Target, a RidA family protein from Anaerolineae: MGIEYIDRNDPAWEFTFSTCVRAGDFLFTSHHGGYNFEENKWPESIEDQTMQCFINLKRSLEAAGATLDDVVKTTVYLKKINGFDRMKEVYRHQFSKGYPARMTAVSEFIVPECLIMIEAIAYTPR

Starting binder, a nanobody numbered sequentially along its chain: DVQLQASGGGSVQAGGSLRLSCVASQNVFSNFYMGWYRQVPGSQRERVALIIGDLILYAGSVEGRFTISRDNAKNSIYLQMNNLKPEDSAVYYCRAYLDRFYWGQGTQVTVSS

Predicted structure:
């Protein structure tokens, strides 16, 4: 069972983590926040940040040859509990087969503008 | 390639009404995520009204005065703006998601006191 380290072609910053790690049939993504790399901004609202989280997560999964339909587990961190219902309304539209297992929790983030982070586990048998 | 064209801006006195329209070149408004944003010079674009599937959300400052709607047969979304205030003056943009986000050209709304 092999281990493969996968990185996106991101700006030239030093990272101490991989974008994704594949271990056998499973793919583990790093955290994904809602930063908009095309506009170089953090969107103001939880709805827009959640949408951008999924855009960013899709790109990381694609770099590893996977899609959102391969995701079997998500972990969602919110800065504030009052964002939960609005996050959930965006979230429900992201999966076409069935919903992965999900953990949702409130947490502080290193970047103050960040309202949500998502990480995922995908099942991609070869 | 998706193109969005916003129109219907103009000048109006406080208390007046305007209706903005956004027409898409493709069937983008049958998807789940679209809305109206506005921008005052020197600030980030802010969400005014948003459709997420069956859910409609408004900025607190416009709730009860503005109404977003869509007409999929015309590939359009609308923003009915009632009881306009000077602080509603901004460039208004429509936005939609299909495979990525697309922005319309802005339409200026000016509300005089």
């Amino acid at each position: 069972m092999g281990i493969e380290y996968i990185d996106r072609n991101d700006p030239a910053w030093e990272f101490t983590f991989s974008t994704c790690v594949r271990a056998g049939d499973f793919l583990f993504t790093s955290h994904h926040g809602g930063y908009n790399f095309e506009e170089n901004k953090w969107p103001e609202s939880i709805e827009d940040q959640t949408m951008q989280c999924f855009i960013n997560l899709k790109r990381s999964l694609e770099a590893a040859g996977a899609t959102l339909d391969d995701v079997v587990k998500t972990t969602v961190y919110l800065k504030k509990i009052n964002g939960f219902d609005r996050m959930k309304e965006v979230y429900r539209h992201q999966f076409s087969k069935g919903y992965p297992a999900r953990m949702t929790a409130v947490s502080e983030f290193i970047v103050p503008e960040c309202l949500i982070m998502i990480e995922a586990i995908a099942y991609t048998p070869r | 390639d998706v193109q969005l064209q916003a129109s219907g801006g103009g000048s109006v006195q406080a208390g007046g009404s305007l209706r903005l329209s956004c027409v898409a070149s493709q069937n983008v408004f049958s998807n789940f995520y679209m809305g109206w944003y506005r921008q005052v010079p020197g600030s980030q674009r802010e969400r005014v009204a948003l459709i997420i599937g069956d859910l409609i959300l408004y900025a607190g400052s416009v709730e009860g005065r503005f109404t977003i709607s869509r007409d999929n047969a015309k590939n359009s979304i609308y923003l009915q703006m009632n009881n306009l205030k000077p602080e509603d003056s901004a460039v208004y943009y429509c936005r939609a998601y299909l495979d990525r986000f697309y922005w319309g050209q802005g339409t200026q709304v000016t509300v005089s006191s």

All structures and binding effects here are model predictions, and experiments might show something different.

## Design 1

Problem: Is Met34Asn, in the binder's CDR1, a predicted downgrade from the starting design?

Solution: No, an upgrade, and it becomes the running best. Neither side chain touches the target steadily, so contacts do not explain the gain.

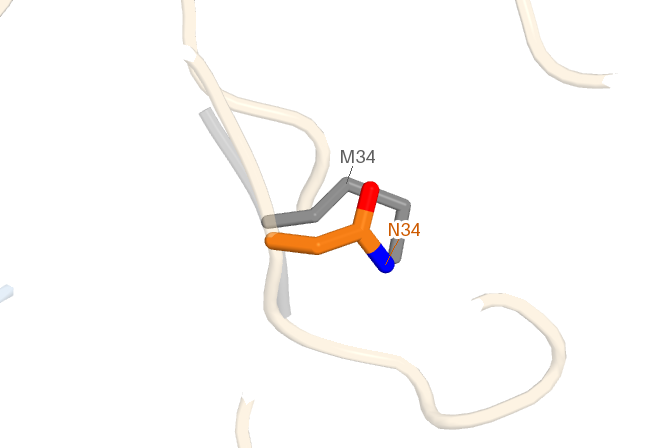
Met34Asn, with no target residue nearby; close-ups show old side chains in gray, new ones in orange and target residues in blue. Here and below, any dashes link polar atoms that lie close in one sampled model; some don't hold up in repeat predictions, and the text doesn't count them.

## Design 2

Problem: What's the verdict on Phe101Ile in CDR3?

Solution: Unfavourable, with weaker predicted binding, so the swap is dropped. Phenylalanine rests against target Met51 and Ile55, while isoleucine reaches only Ile55. Binder Tyr33 also loses its hydrogen bonds to the backbone of target Glu47 and Asp48, suggesting that the ring helps seat the surrounding interface.

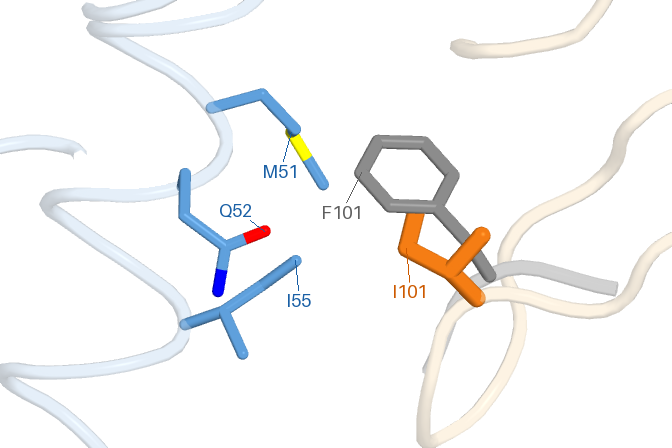
Phe101Ile beside target Met51, Gln52 and Ile55.

## Design 3

Problem: Does Phe32Leu, in CDR1, improve predicted affinity?

Solution: No, it drops sharply, and Phe32 stays. The ring lies against target Met51 and His93, whereas the leucine variant cannot be placed reliably on the target. This patch probably needs a broad, flat surface that leucine cannot supply.

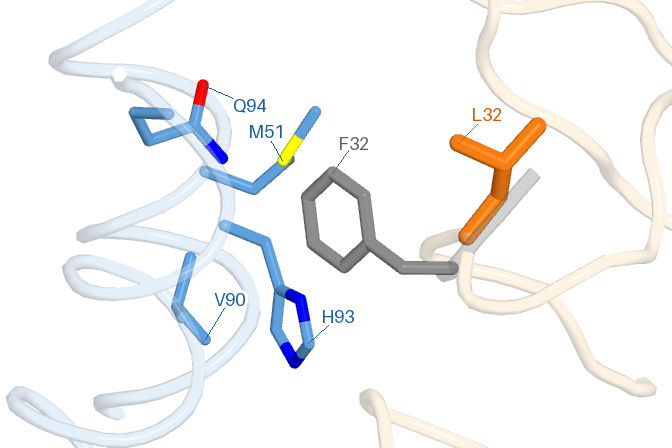
Phe32Leu beside target Met51, Val90, His93 and Gln94.

## Design 4

Problem: Classify Ile52Val, in CDR2, as affinity-enhancing, affinity-reducing or neutral.

Solution: Affinity-reducing in the model, so Ile52 stays. Isoleucine touches target Glu47, Glu89 and Val90. Valine, a carbon shorter, no longer reaches Glu47 and probably leaves the space underfilled.

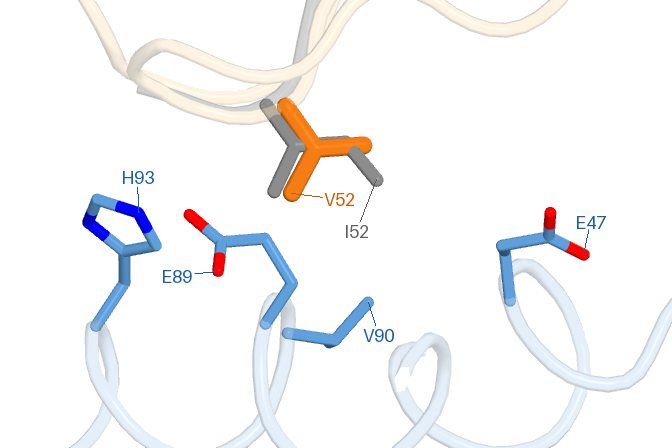
Ile52Val beside target Glu47, Glu89, Val90 and His93.

## Design 5

Problem: Should Leu55Phe, in CDR2, be considered a downgrade from the running best?

Solution: No, it is a predicted upgrade and joins Met34Asn in the running best. Both side chains lean on target Glu89. The ring may cover more of that glutamate's carbon stem, though no new partner appears to account for the gain.

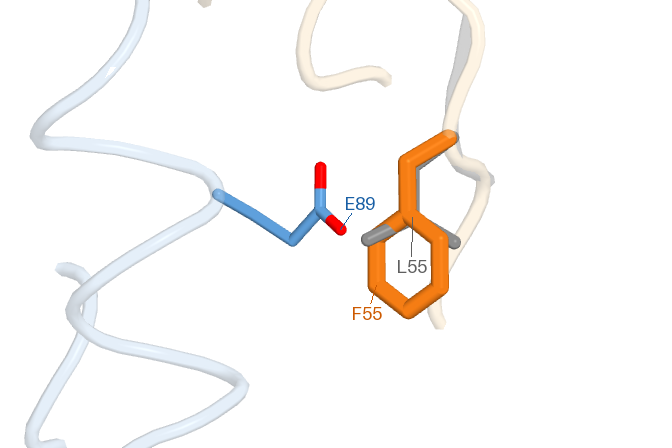
Leu55Phe beside target Glu89.

## Design 6

Problem: What's the verdict on Leu98Tyr in CDR3?

Solution: Neutral. Predicted binding is about the same, and Leu98 stays. Neither residue makes lasting contact with the target, so the added ring and hydroxyl apparently find nothing to engage.

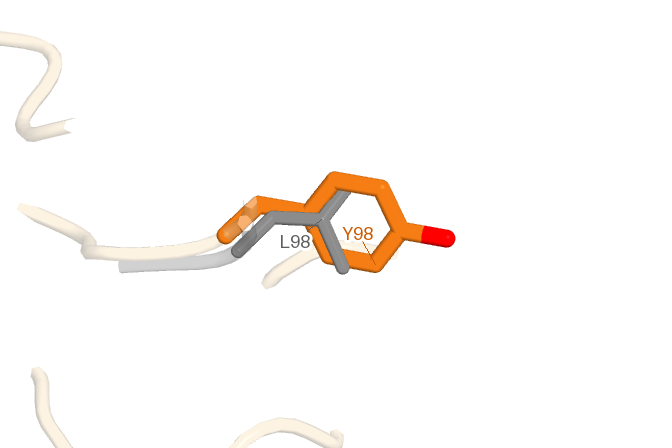
Leu98Tyr, with no target residue close enough to draw.

## Design 7

Problem: Does Tyr97Ala, in CDR3, improve affinity for the target?

Solution: Yes, predicted affinity improves greatly, and the swap enters the running best. Tyrosine touches target Met51 and Ile55 and hydrogen-bonds to target Lys58. Alanine retains only Met51.

Other contacts shift too. Binder Phe55 now meets target Arg86, binder Arg100 meets target Glu38, and the backbone of binder Asp99 hydrogen-bonds to target Arg59. Meanwhile, binder Tyr37, Gln44 and Phe101 lose their packing against target Asp48, Glu44 and Ile55, respectively. The bulky tyrosine may have been keeping the binder from a better fit, despite its own contacts.

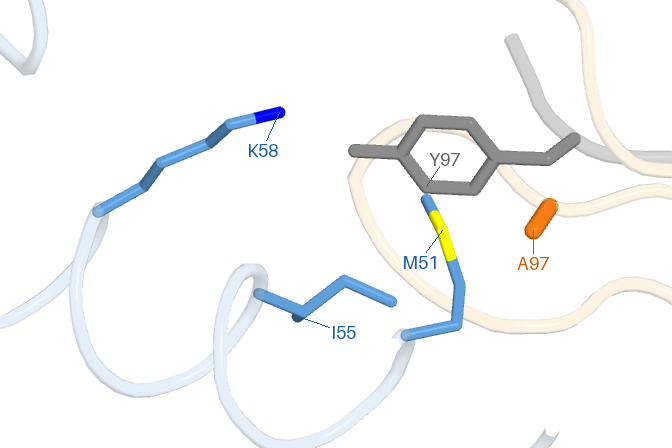
Tyr97Ala beside target Met51, Ile55 and Lys58.

## Design 8

Problem: Is Tyr33Trp, in CDR1, affinity-enhancing, affinity-reducing or neutral?

Solution: Strongly affinity-reducing by prediction, so Tyr33 stays. Tyrosine hydrogen-bonds to target Asp48 and to the backbone of Glu47 and Asp48, while nestling against Glu47, Met51 and Val90. With tryptophan, the model finds no dependable binding arrangement. The larger ring lacks the hydroxyl and probably cannot reproduce this fit.

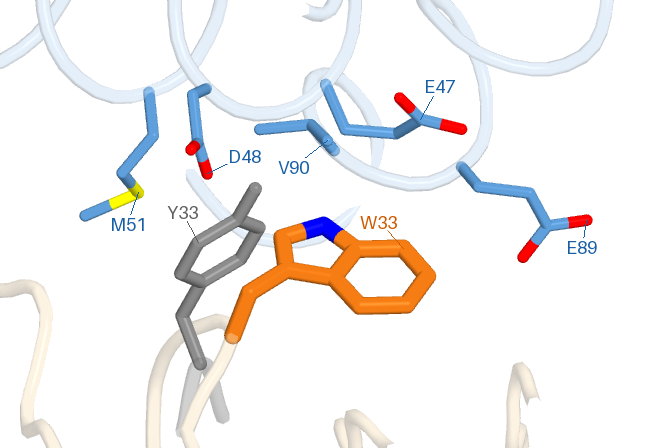
Tyr33Trp overlaid on the earlier design's pose, beside target Glu47, Asp48, Met51, Glu89 and Val90.

## Design 9

Problem: Is Leu50Gly, in CDR2, a downgrade from the running best?

Solution: Yes, a large predicted downgrade, and it is discarded. Leucine presses against target Glu47, a contact glycine cannot keep. Binder Leu57 also loses that glutamate, although binder Arg47 gains packing against it. Removing the side chain probably leaves a gap and may loosen the loop.

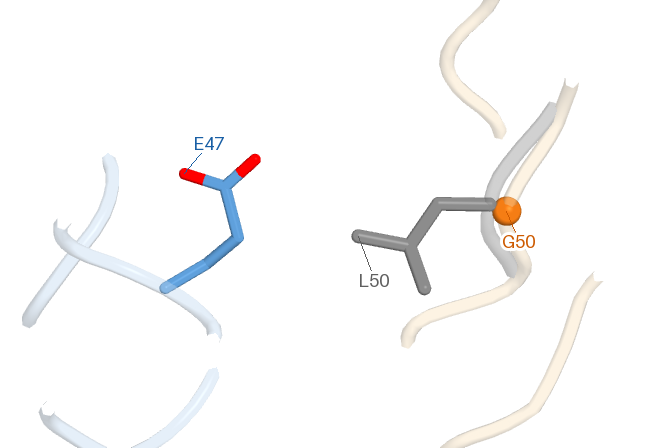
Leu50Gly beside target Glu47.

## Design 10

Problem: What's the verdict on Asn34Ala in CDR1?

Solution: Neutral, with computed binding essentially unchanged, so Asn34 stays. Neither residue holds a target contact, though binder Phe101 regains target Ile55. Since alanine does about as well as asparagine, the earlier gain may have come from removing methionine.

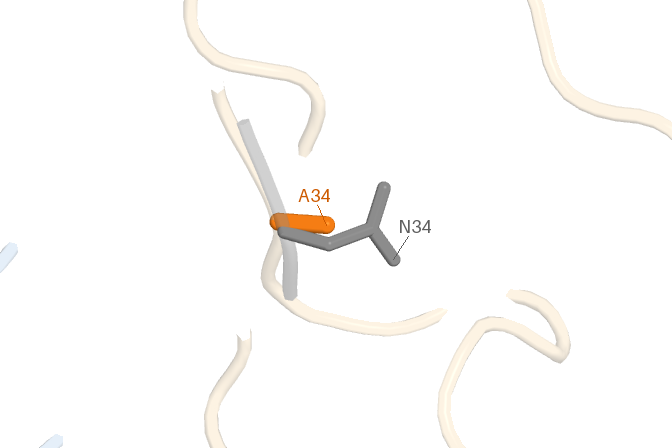
Asn34Ala, with no target residue close enough to draw.

## Design 11

Problem: Does Tyr33Thr, in CDR1, improve affinity?

Solution: No, predicted affinity falls steeply, and the swap is dropped. The variant's position on the target is uncertain. Threonine has a hydroxyl, but is probably too short to match tyrosine's hydrogen bonds to target Glu47 and Asp48 or its cover of Met51 and Val90.

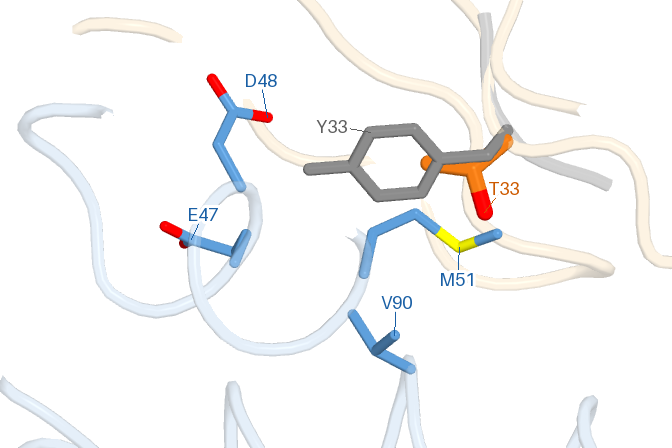
Tyr33Thr beside target Glu47, Asp48, Met51 and Val90.

## Design 12

Problem: Classify Asp99Leu, in CDR3, by its effect on affinity.

Solution: Affinity-reducing in the model, so Asp99 stays. Both residues hydrogen-bond to target Arg59 through their backbone, so contacts do not explain the loss. Aspartate's negative charge may suit the nearby arginine better than a greasy side chain does.

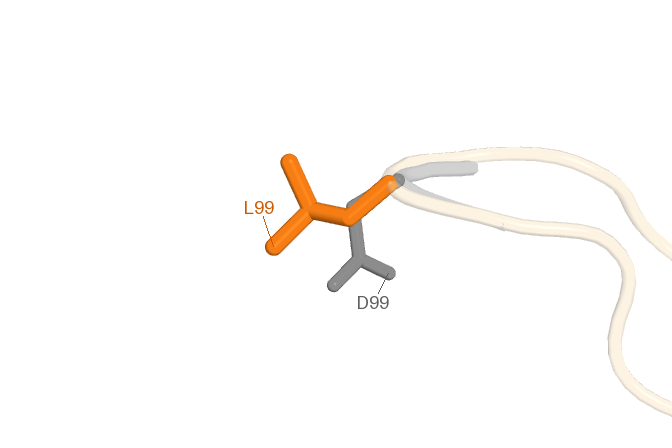
Asp99Leu, with no target residue close enough to draw.

## Design 13

Problem: With Tyr97Ala now in place, is Leu98Tyr a downgrade from the running best?

Solution: No, essentially a lateral move in predicted binding, and Leu98 stays. Leucine now grazes target Met51 and Ile55, while tyrosine only brushes Ile55. Binder Leu57 also slips off target Glu47. Position 98 seems too peripheral for the swap to matter.

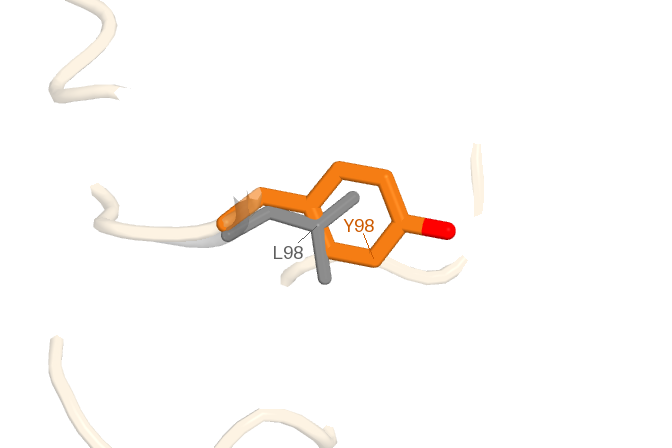
Leu98Tyr, with no target residue near enough to show.

## Design 14

Problem: What's the verdict on Ile52His in CDR2?

Solution: Very unfavourable, with much weaker predicted binding, so Ile52 stays. Isoleucine fits against target Glu47, Glu89 and Val90, but histidine yields no trustworthy model of the complex. Together with the valine result, this suggests a snug site that wants a nonpolar side chain of isoleucine's size.

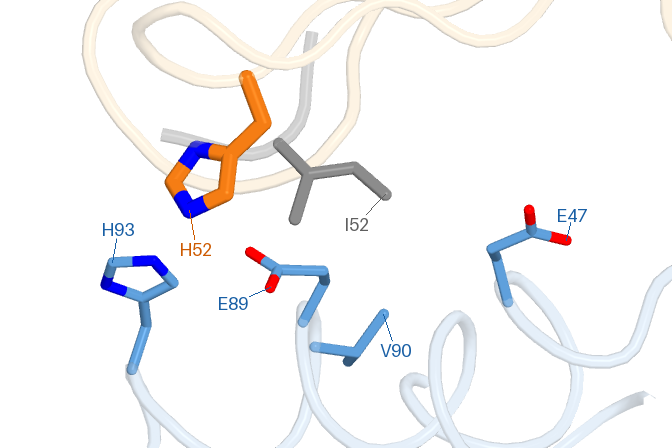
Ile52His beside target Glu47, Glu89, Val90 and His93.

## Design 15

Problem: Does Leu57Val, in CDR2, improve affinity?

Solution: No, predicted affinity is steady, and Leu57 stays. Leucine spans target Glu47 and Arg86, while the shorter valine keeps only Arg86. The Glu47 contact appears dispensable from this position.

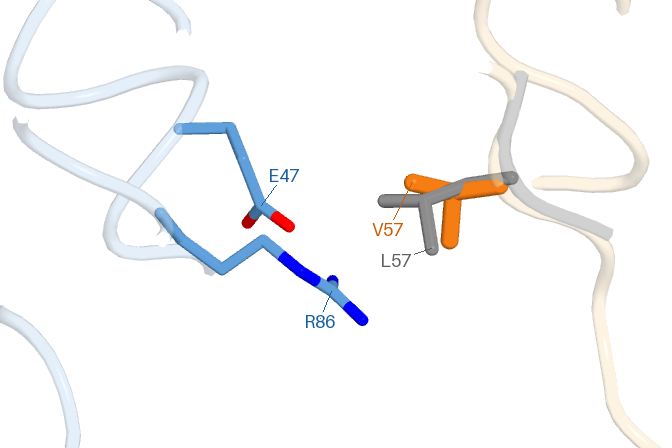
Leu57Val beside target Glu47 and Arg86.

## Design 16

Problem: Classify Phe55Lys, in CDR2, as affinity-enhancing, affinity-reducing or neutral.

Solution: Neutral in the prediction, so Phe55 stays. Phenylalanine touches target Arg86 and Glu89, and lysine keeps only Glu89. Binder Leu57 also loses Arg86, but binder Asp54 gains a salt bridge with target Arg92. These changes may offset each other, with lysine's long stem standing in for the ring.

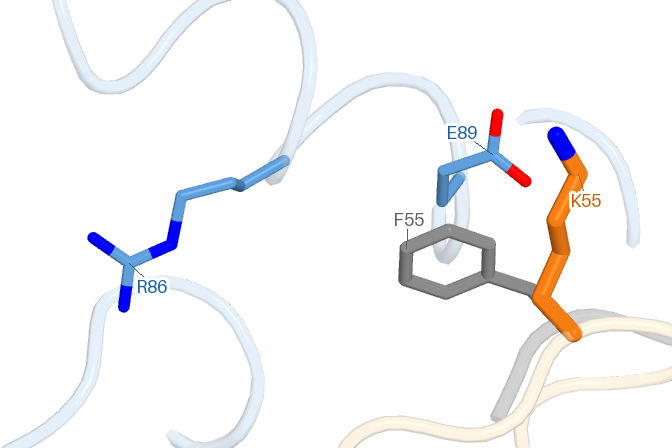
Phe55Lys beside target Arg86 and Glu89.

## Design 17

Problem: Should Tyr33Ala, in CDR1, be considered a downgrade from the running best?

Solution: Yes, a large predicted downgrade, and it is discarded. The model cannot settle on how this variant binds. Alanine removes both the ring that meets target Met51 and Val90 and the hydroxyl available to Glu47 and Asp48. Given the tryptophan and threonine results, the site probably needs tyrosine's shape and hydrogen bonding together.

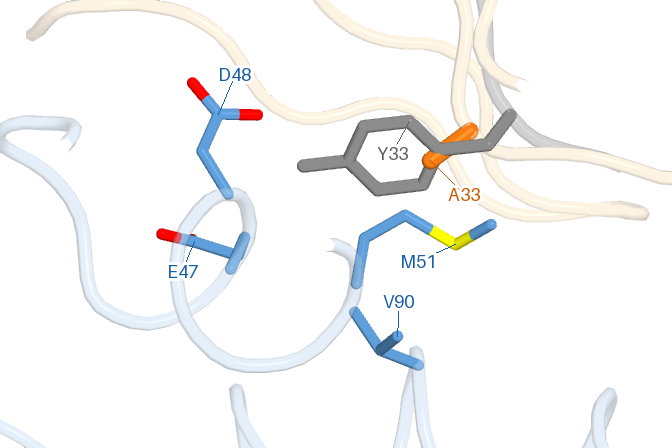
Tyr33Ala beside target Glu47, Asp48, Met51 and Val90.

## The overall best

The best design carries Met34Asn+Leu55Phe+Tyr97Ala. Its interface is modelled with confidence, and it is predicted to bind far better than the start.

Final sequence: DVQLQASGGGSVQAGGSLRLSCVASQNVFSNFYNGWYRQVPGSQRERVALIIGDFILYAGSVEGRFTISRDNAKNSIYLQMNNLKPEDSAVYYCRAALDRFYWGQGTQVTVSS

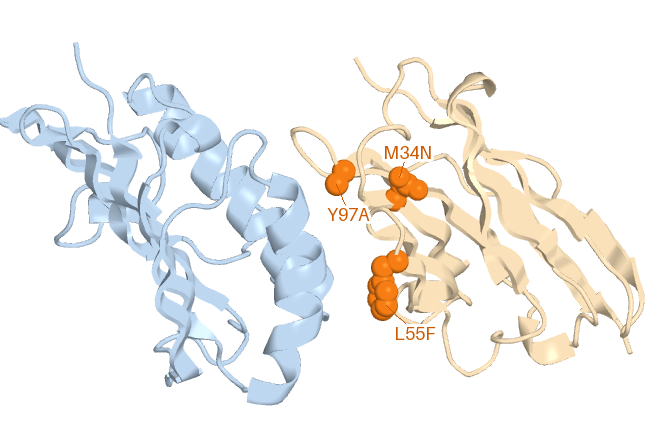
The final complex, with the target in pale blue, the binder in pale orange and side chains that differ from the start as orange spheres.

## What this target wants

The predictions favor a close fit to the target's helical surface around Glu47, Asp48, Met51 and Val90. On the binder, that means tyrosine at 33 for packing and hydrogen bonds, phenylalanine at 32 and 101 against target Met51, and nonpolar bulk from Leu50 and Ile52 against target Glu47. Binder Arg47 and Arg95 form salt bridges with target Glu47 and Asp48, respectively, and binder Trp103 hydrogen-bonds to target Glu39, though no swap tests these residues.

The predictions also favor small alanine at binder position 97, aspartate over leucine at 99, asparagine or alanine at 34, and phenylalanine or lysine at 55. Positions 57 and 98 tolerate the swaps tried. They argue against replacing Tyr33, trading the rings at 32 or 101 for branched side chains, shrinking 50 or 52, putting histidine at 52, and restoring tyrosine's bulk at 97.